Designing a minibinder for a universal stress protein family protein from Halobacteria

Target sequence: MTLLVPFDGSALAEAALTRAVEFGEVFEQSVVVIAVVPQGNTTYARERGWIEADESFDTETIVSRLREQVTALAPDAAFRYERVPRAARAGSIAREIRRTARRSEASIVFIGSDNAGRLVTALSSVGGNVAADQTYDVLIVRHTD

Starting binder: MSTYEKMLELLRKIPKDDLEALEVLYRYYLKYASKSTDEDSEEMKEFRKEYKKIYEEAKKARQ

Folding the sequences together gives this model.
Amino acid sequence: MTLLVPFDGSALAEAALTRAVEFGEVFEQSVVVIAVVPQGNTTYARERGWIEADESFDTETIVSRLREQVTALAPDAAFRYERVPRAARAGSIAREIRRTARRSEASIVFIGSDNAGRLVTALSSVGGNVAADQTYDVLIVRHTD
Amino acid sequence: MSTYEKMLELLRKIPKDDLEALEVLYRYYLKYASKSTDEDSEEMKEFRKEYKKIYEEAKKARQ
């Protein structure tokens, strides 16, 4: 069983990661971080502070910076990333999160994001599957303190 | 520090109006307690007492 943290580099994502580490220390569960990177989406990357305003998009650089940020907060967490299409929306991001949650046998997904509402909706169920059958809890971290 | 002391510290960090987070923590407590051969310790009693207090406050805050 693992604790999964989608990580976009924001202060809320850092708070979510900290909360997951606290849970992991108490319940002896490993923490997995997933960064979902929209390919070539320079606007998205700049909005997240992954790159400077005059910097070109480079996935390896972005991933390296996010990994360093995560390692500073949670040196024992496993770090993973997935690429998604440039125009990916919350549904595509949530799909990668769900896929990672299943593969890592996640028990809780910790969401700290300005987009938390859309992500939680997409994680809970879309189409024919109802949220009542999901194998993990979703915990929203709404505060940075 | 014991696991139950760590659970109490975590419980106190959860925002008082976050009923869903409190329920997740309690489900984890129950799962941990069911695997343990620990007796009803003073620490377990303190956790359940504090949880009940905080949970009732969170229910009121939602109203």

None of these binders was made or assayed, so every structure and binding outcome here is a prediction.

1. Relative to the starting design, R27W/Y32E was predicted to bind far worse. On binder helix 2, Arg27 had formed a salt bridge with target Asp137, and Tyr32 had rested against target Phe27. The mutant could not be placed reliably. Removing a charge pair and putting an acid beside an aromatic ring could both have contributed.

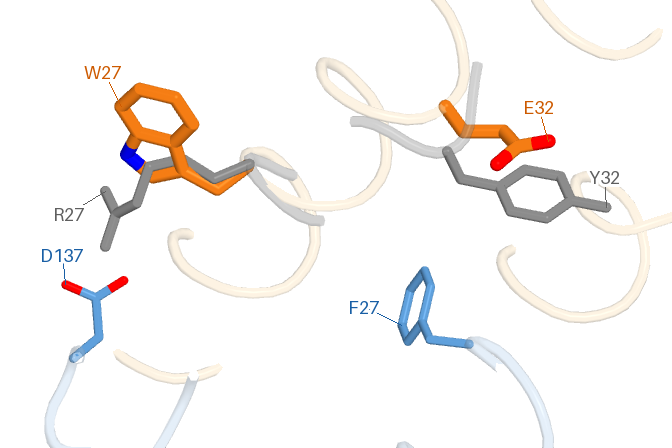
R27W/Y32E near target Phe27 and Asp137, with old side chains in gray, new ones in orange and target residues in blue. Each close-up shows one of several predicted models, with close polar atoms joined by dashes; only those that persist from model to model count as bonds in the text.

2. The V24Y mutant was modelled as a worse binder than the incumbent, still the starting design. Val24 on binder helix 2 had nestled against target Ile108, Asp137 and Leu139. No dependable pose emerged with tyrosine, whose ring was probably too large for that space.

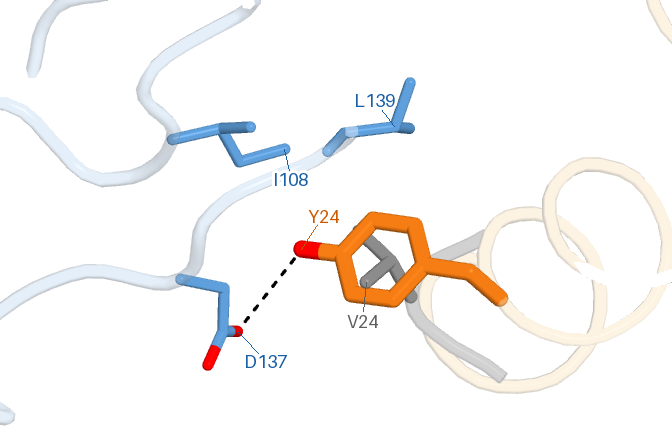
V24Y beside target Ile108, Asp137 and Leu139.

3. The model estimated that K6D/R27K diminished binding. Lys6 on binder helix 1 had lain against target Val26, while binder Arg27 paired with target Asp137. Aspartate lacks lysine's long aliphatic stretch and is a poorer helix former, but with no trustworthy pose, neither mutation could be singled out.

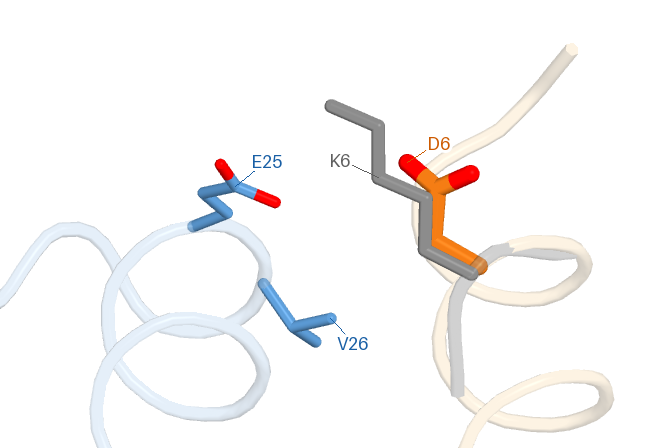
K6D beside target Glu25 and Val26.

4. Relative to the incumbent, Y28Q was predicted to bind far better, and it was kept. Like the tyrosine, Gln28 on binder helix 2 touched target Phe27 and Ile108 and hydrogen-bonded to target Gln29 and Ser107, though it no longer packed against that polar pair. Binder Lys13 and Tyr29 gained packing against target Glu22 and Phe27, respectively. The slimmer amide may have let the helices settle while preserving the hydrogen bonds.

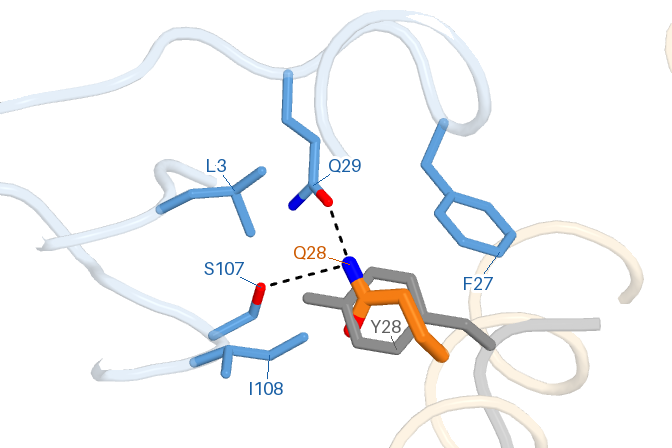
Y28Q among target Leu3, Phe27, Gln29, Ser107 and Ile108.

5. The E20N/Y29A/E42P/K52E mutant was a better predicted binder than the incumbent and replaced it. On binder helix 2, Glu20 had lacked a steady partner, whereas Asn20 hydrogen-bonded to the backbone of target Val138 and Ile140. Binder Ala29 gave up most of the tyrosine's contact with target Phe27, and binder Pro15 picked up target His143. Positions 42 and 52 on helix 3 made no lasting contact before or after. An amide suits exposed strand backbone, so Asn20 was the likeliest contributor, although it was not tried alone.

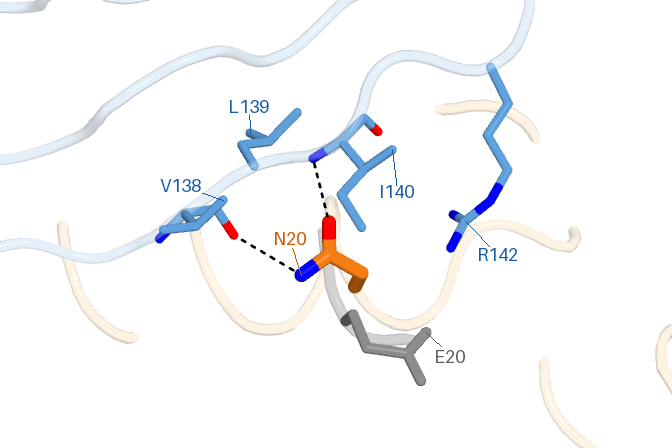
E20N alongside target Val138, Leu139, Ile140 and Arg142.

6. The model estimated that T3Y/L10I/N20Y/L25E sharply diminished binding. On binder helix 1, Thr3 had grazed target Val26, and Leu10 had covered target Phe23 and Val26. On helix 2, the mutations removed Asn20's backbone-binding amide and put a charge where Leu25 had met target Phe23 and Phe27. Either helix 2 change could have been costly, but the mutant's placement was too uncertain to tell.

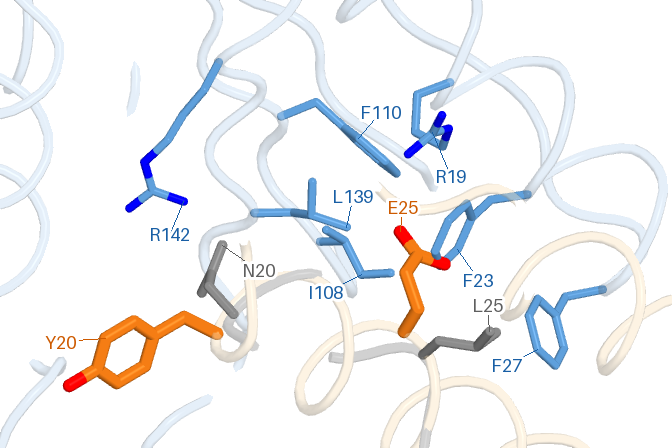
N20Y/L25E, laid onto the earlier design's pose, with target Arg19, Phe23, Phe27, Ile108, Phe110, Leu139 and Arg142.

7. Against the incumbent, M7L/L10M/N20D/R27K was expected to bind far worse. Binder Leu7 still met target Val26 and Phe27, Met10 added target Glu22 to the leucine's contacts, and Lys27 kept the salt bridge to target Asp137. Binder Asp20, however, lost the backbone hydrogen bonds and only brushed target Arg142, while Pro15 left target His143. A carboxylate cannot donate hydrogen bonds as asparagine does, which plausibly explained part of the drop.

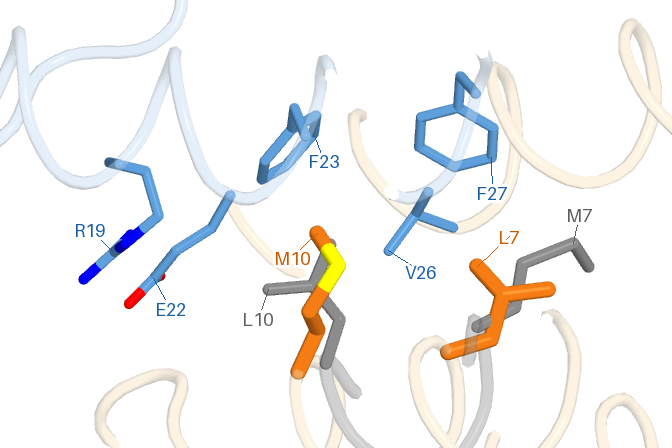
M7L/L10M facing target Arg19, Glu22, Phe23, Val26 and Phe27.

8. The N20V/V24K mutant was computed to be a far worse binder than the incumbent, and no reliable complex was found. Valine at binder position 20 had no polar group to offer the target strand. Lysine at 24 would presumably have pressed a charge against target Ile108 and Leu139, even with target Asp137 nearby.

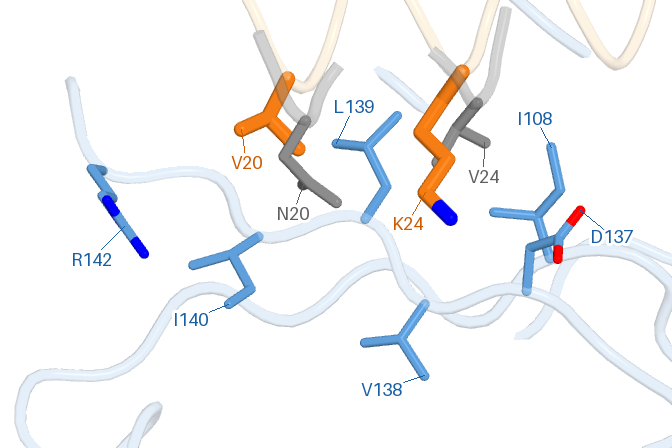
N20V/V24K with target Ile108, Asp137 through Ile140, and Arg142.

9. By the model's estimate, L25I alone greatly diminished binding. Leu25 on binder helix 2 had reached both target Phe23 and Phe27, but isoleucine reached only Phe23. Binder Gln28 also lost its hydrogen bond to target Ser107, and binder Tyr32 came off target Phe27. The isomers are similarly hydrophobic, so shape seemed decisive: branching nearer the backbone apparently disturbed the neighbors' fit too.

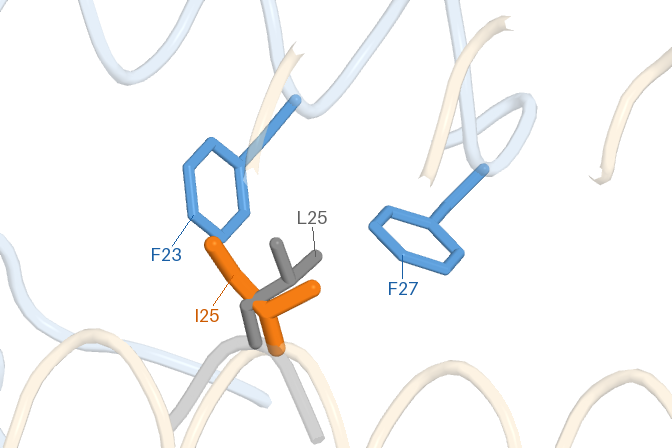
L25I against target Phe23 and Phe27.

10. Relative to the incumbent, M7R/K13M/P15L/L25F was predicted to bind far worse. Binder Arg7 and Phe25 retained their predecessors' partners, though arginine brought a charge to target Val26 and Phe27. Binder Met13 lost the salt bridge to target Glu22, and loop residue Leu15 lost target His143. Binder Lys6 also left target Val26, and Asn20 released target Ile140. New contacts from binder Ile14 to target Phe23 and binder Asp17 to target Arg19 evidently did not compensate.

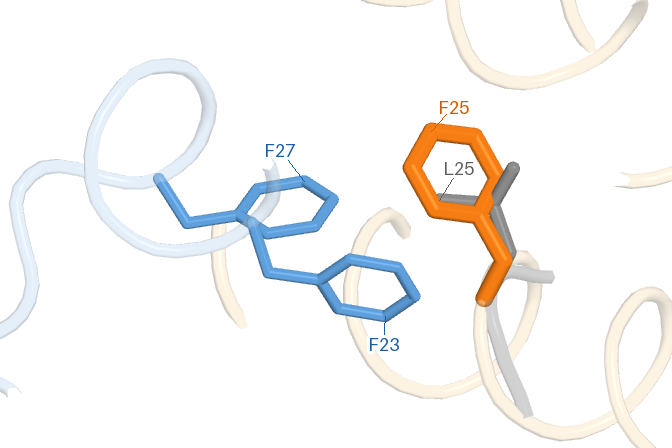
L25F against target Phe23 and Phe27.

11. The Q28M mutant was a far worse predicted binder than the incumbent and had no well-defined pose. Methionine is close to glutamine in size but could not replace its hydrogen bonds to target Gln29 and Ser107. Together with Y28Q, this suggested that binder position 28 needed polarity as well as a slim shape.

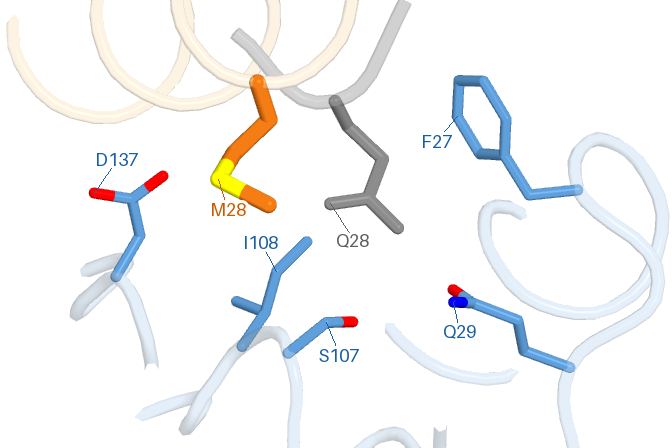
Q28M, laid onto the earlier design's pose, with target Phe27, Gln29, Ser107, Ile108 and Asp137.

12. The model estimated that V24N/K31Q strongly diminished binding. Binder Asn24 kept target Leu139 and gained a hydrogen bond to the target Val138 backbone, but lost valine's packing against target Ile108 and Asp137. Further along helix 2, Gln31 dropped lysine's faint contact with target Ser107. Binder Asp18 also lost its salt bridge to target Arg142. The added hydrogen bond probably did not repay the lost nonpolar fit.

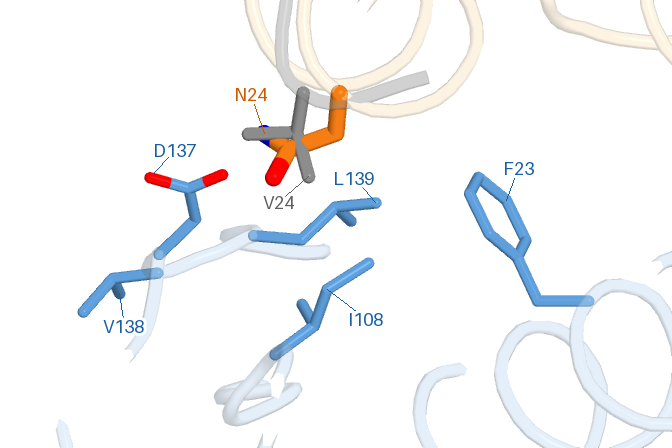
V24N among target Phe23, Ile108, Asp137, Val138 and Leu139.

13. Compared with the incumbent, D18M/A29W was expected to bind far worse. In the binder loop, Met18 traded the salt bridge with target Arg142 for packing against target Val141 and His143, and binder Asp17 also engaged His143. Binder Trp29 skimmed target Phe27, just as alanine had. Meanwhile binder Arg27 lost packing against target Asp137, and Gln28 lost its bond to target Ser107, so the loop's gains may have come at helix 2's expense.

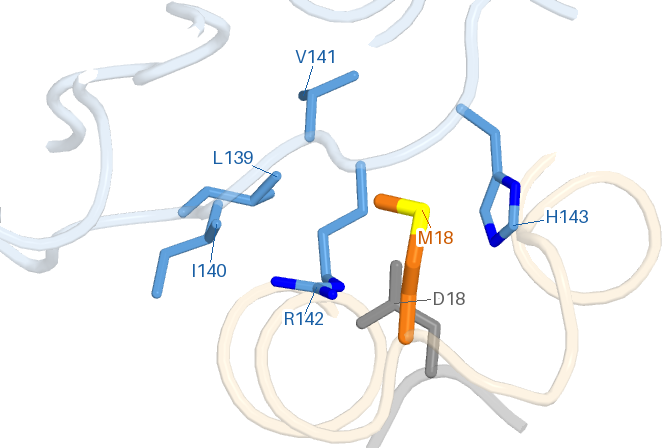
D18M near target Leu139 through His143.

14. The N20E/A29F/R48H/R62K mutant was modelled as a far worse binder than the incumbent. Binder Glu20 exchanged the backbone hydrogen bonds for a salt bridge with target Arg142, and Pro15 slipped off target His143. Binder Phe29 hardly reached target Phe27, and positions 48 and 62 on helix 3 remained without steady partners. The charge pair seemed a poor substitute for asparagine's hold on the strand.

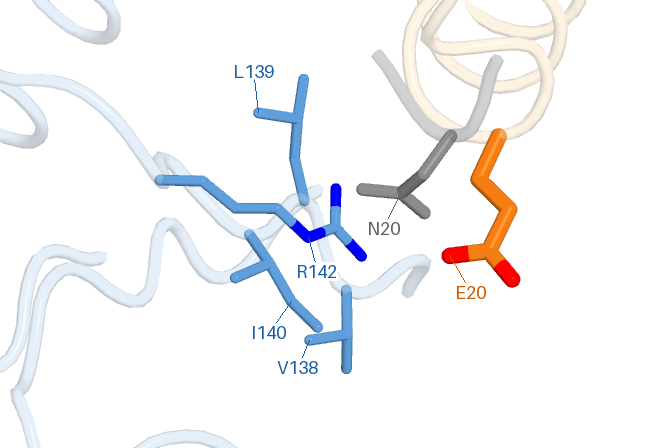
N20E alongside target Val138, Leu139, Ile140 and Arg142.

15. The model estimated that K13R/A29M diminished binding. Arg13 on binder helix 1 preserved the salt bridge to target Glu22, and binder Met29 stayed at the fringe of target Phe27. Only the contact between binder Pro15 and target His143 disappeared, leaving the result largely unexplained.

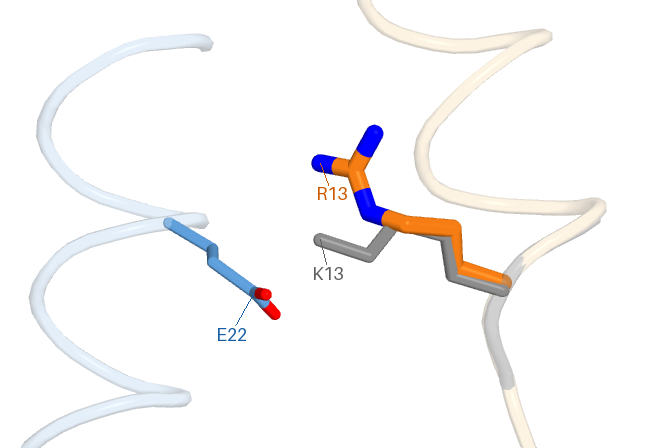
K13R beside target Glu22.

16. Relative to the incumbent, I14L/T37G was predicted to bind better, and both mutations were kept. Binder loop residue Ile14 had only grazed target Arg19, whereas Leu14 settled against it. Binder Lys13 regained packing against target Glu22, although Pro15 left target His143. Position 37, in the binder's other loop, had no steady contact either way. Leucine may have fitted arginine's aliphatic stem better, but glycine could also have eased the turn.

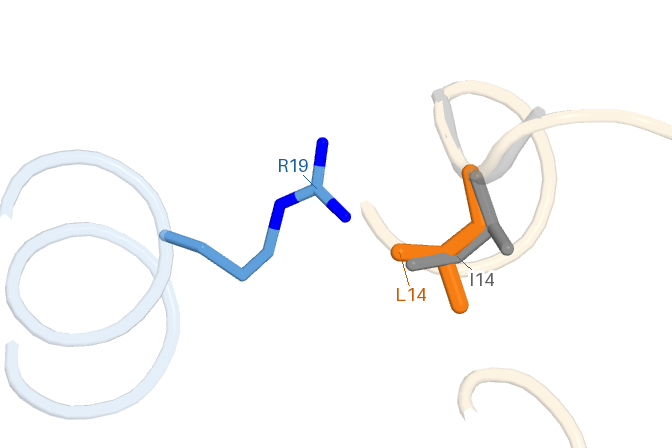
I14L beside target Arg19.

The best design carried I14L/E20N/Y28Q/Y29A/T37G/E42P/K52E and was predicted to bind far better than the start, with a confidently modelled interface.

Final binder: MSTYEKMLELLRKLPKDDLNALEVLYRQALKYASKSGDEDSPEMKEFRKEYEKIYEEAKKARQ

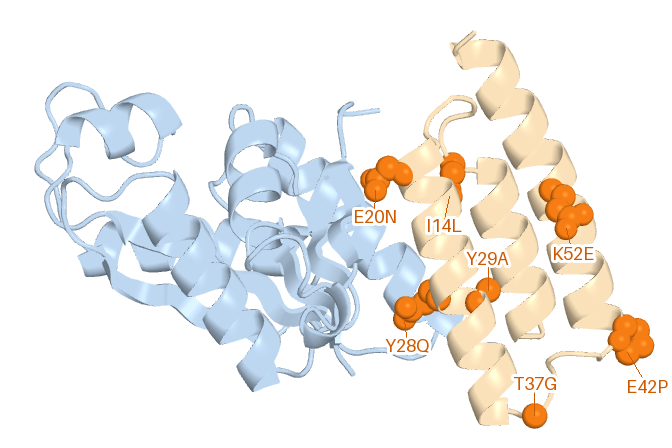
The final complex, with the target in pale blue, the binder in pale orange and side chains that differ from the start as orange spheres.

For this target, the predictions favored a closely fitted nonpolar center flanked by amides. On binder helix 2, that meant a small hydrophobic Val24 against target Ile108 and Leu139, and Leu25 spanning target Phe23 and Phe27, supported by binder Ala21 and Tyr32. Binder Gln28, the clearest individual gain, hydrogen-bonded to target Gln29 and Ser107. Binder Asn20 held the target strand's backbone, though its evidence came only from combined mutations.

Around that center, the favored design covered target Phe23, Val26 and Phe27 with binder Met7 and Leu10, and laid binder Leu14 against target Arg19. Positive side chains at binder positions 13 and 27 met target Glu22 and Asp137. The predictions argued against bulk or polarity at binder position 24, isoleucine at 25, a ring or a nonpolar chain at 28, and acidic or hydrophobic replacements for Asn20. Extra peripheral contacts were not worth loosening the central fit.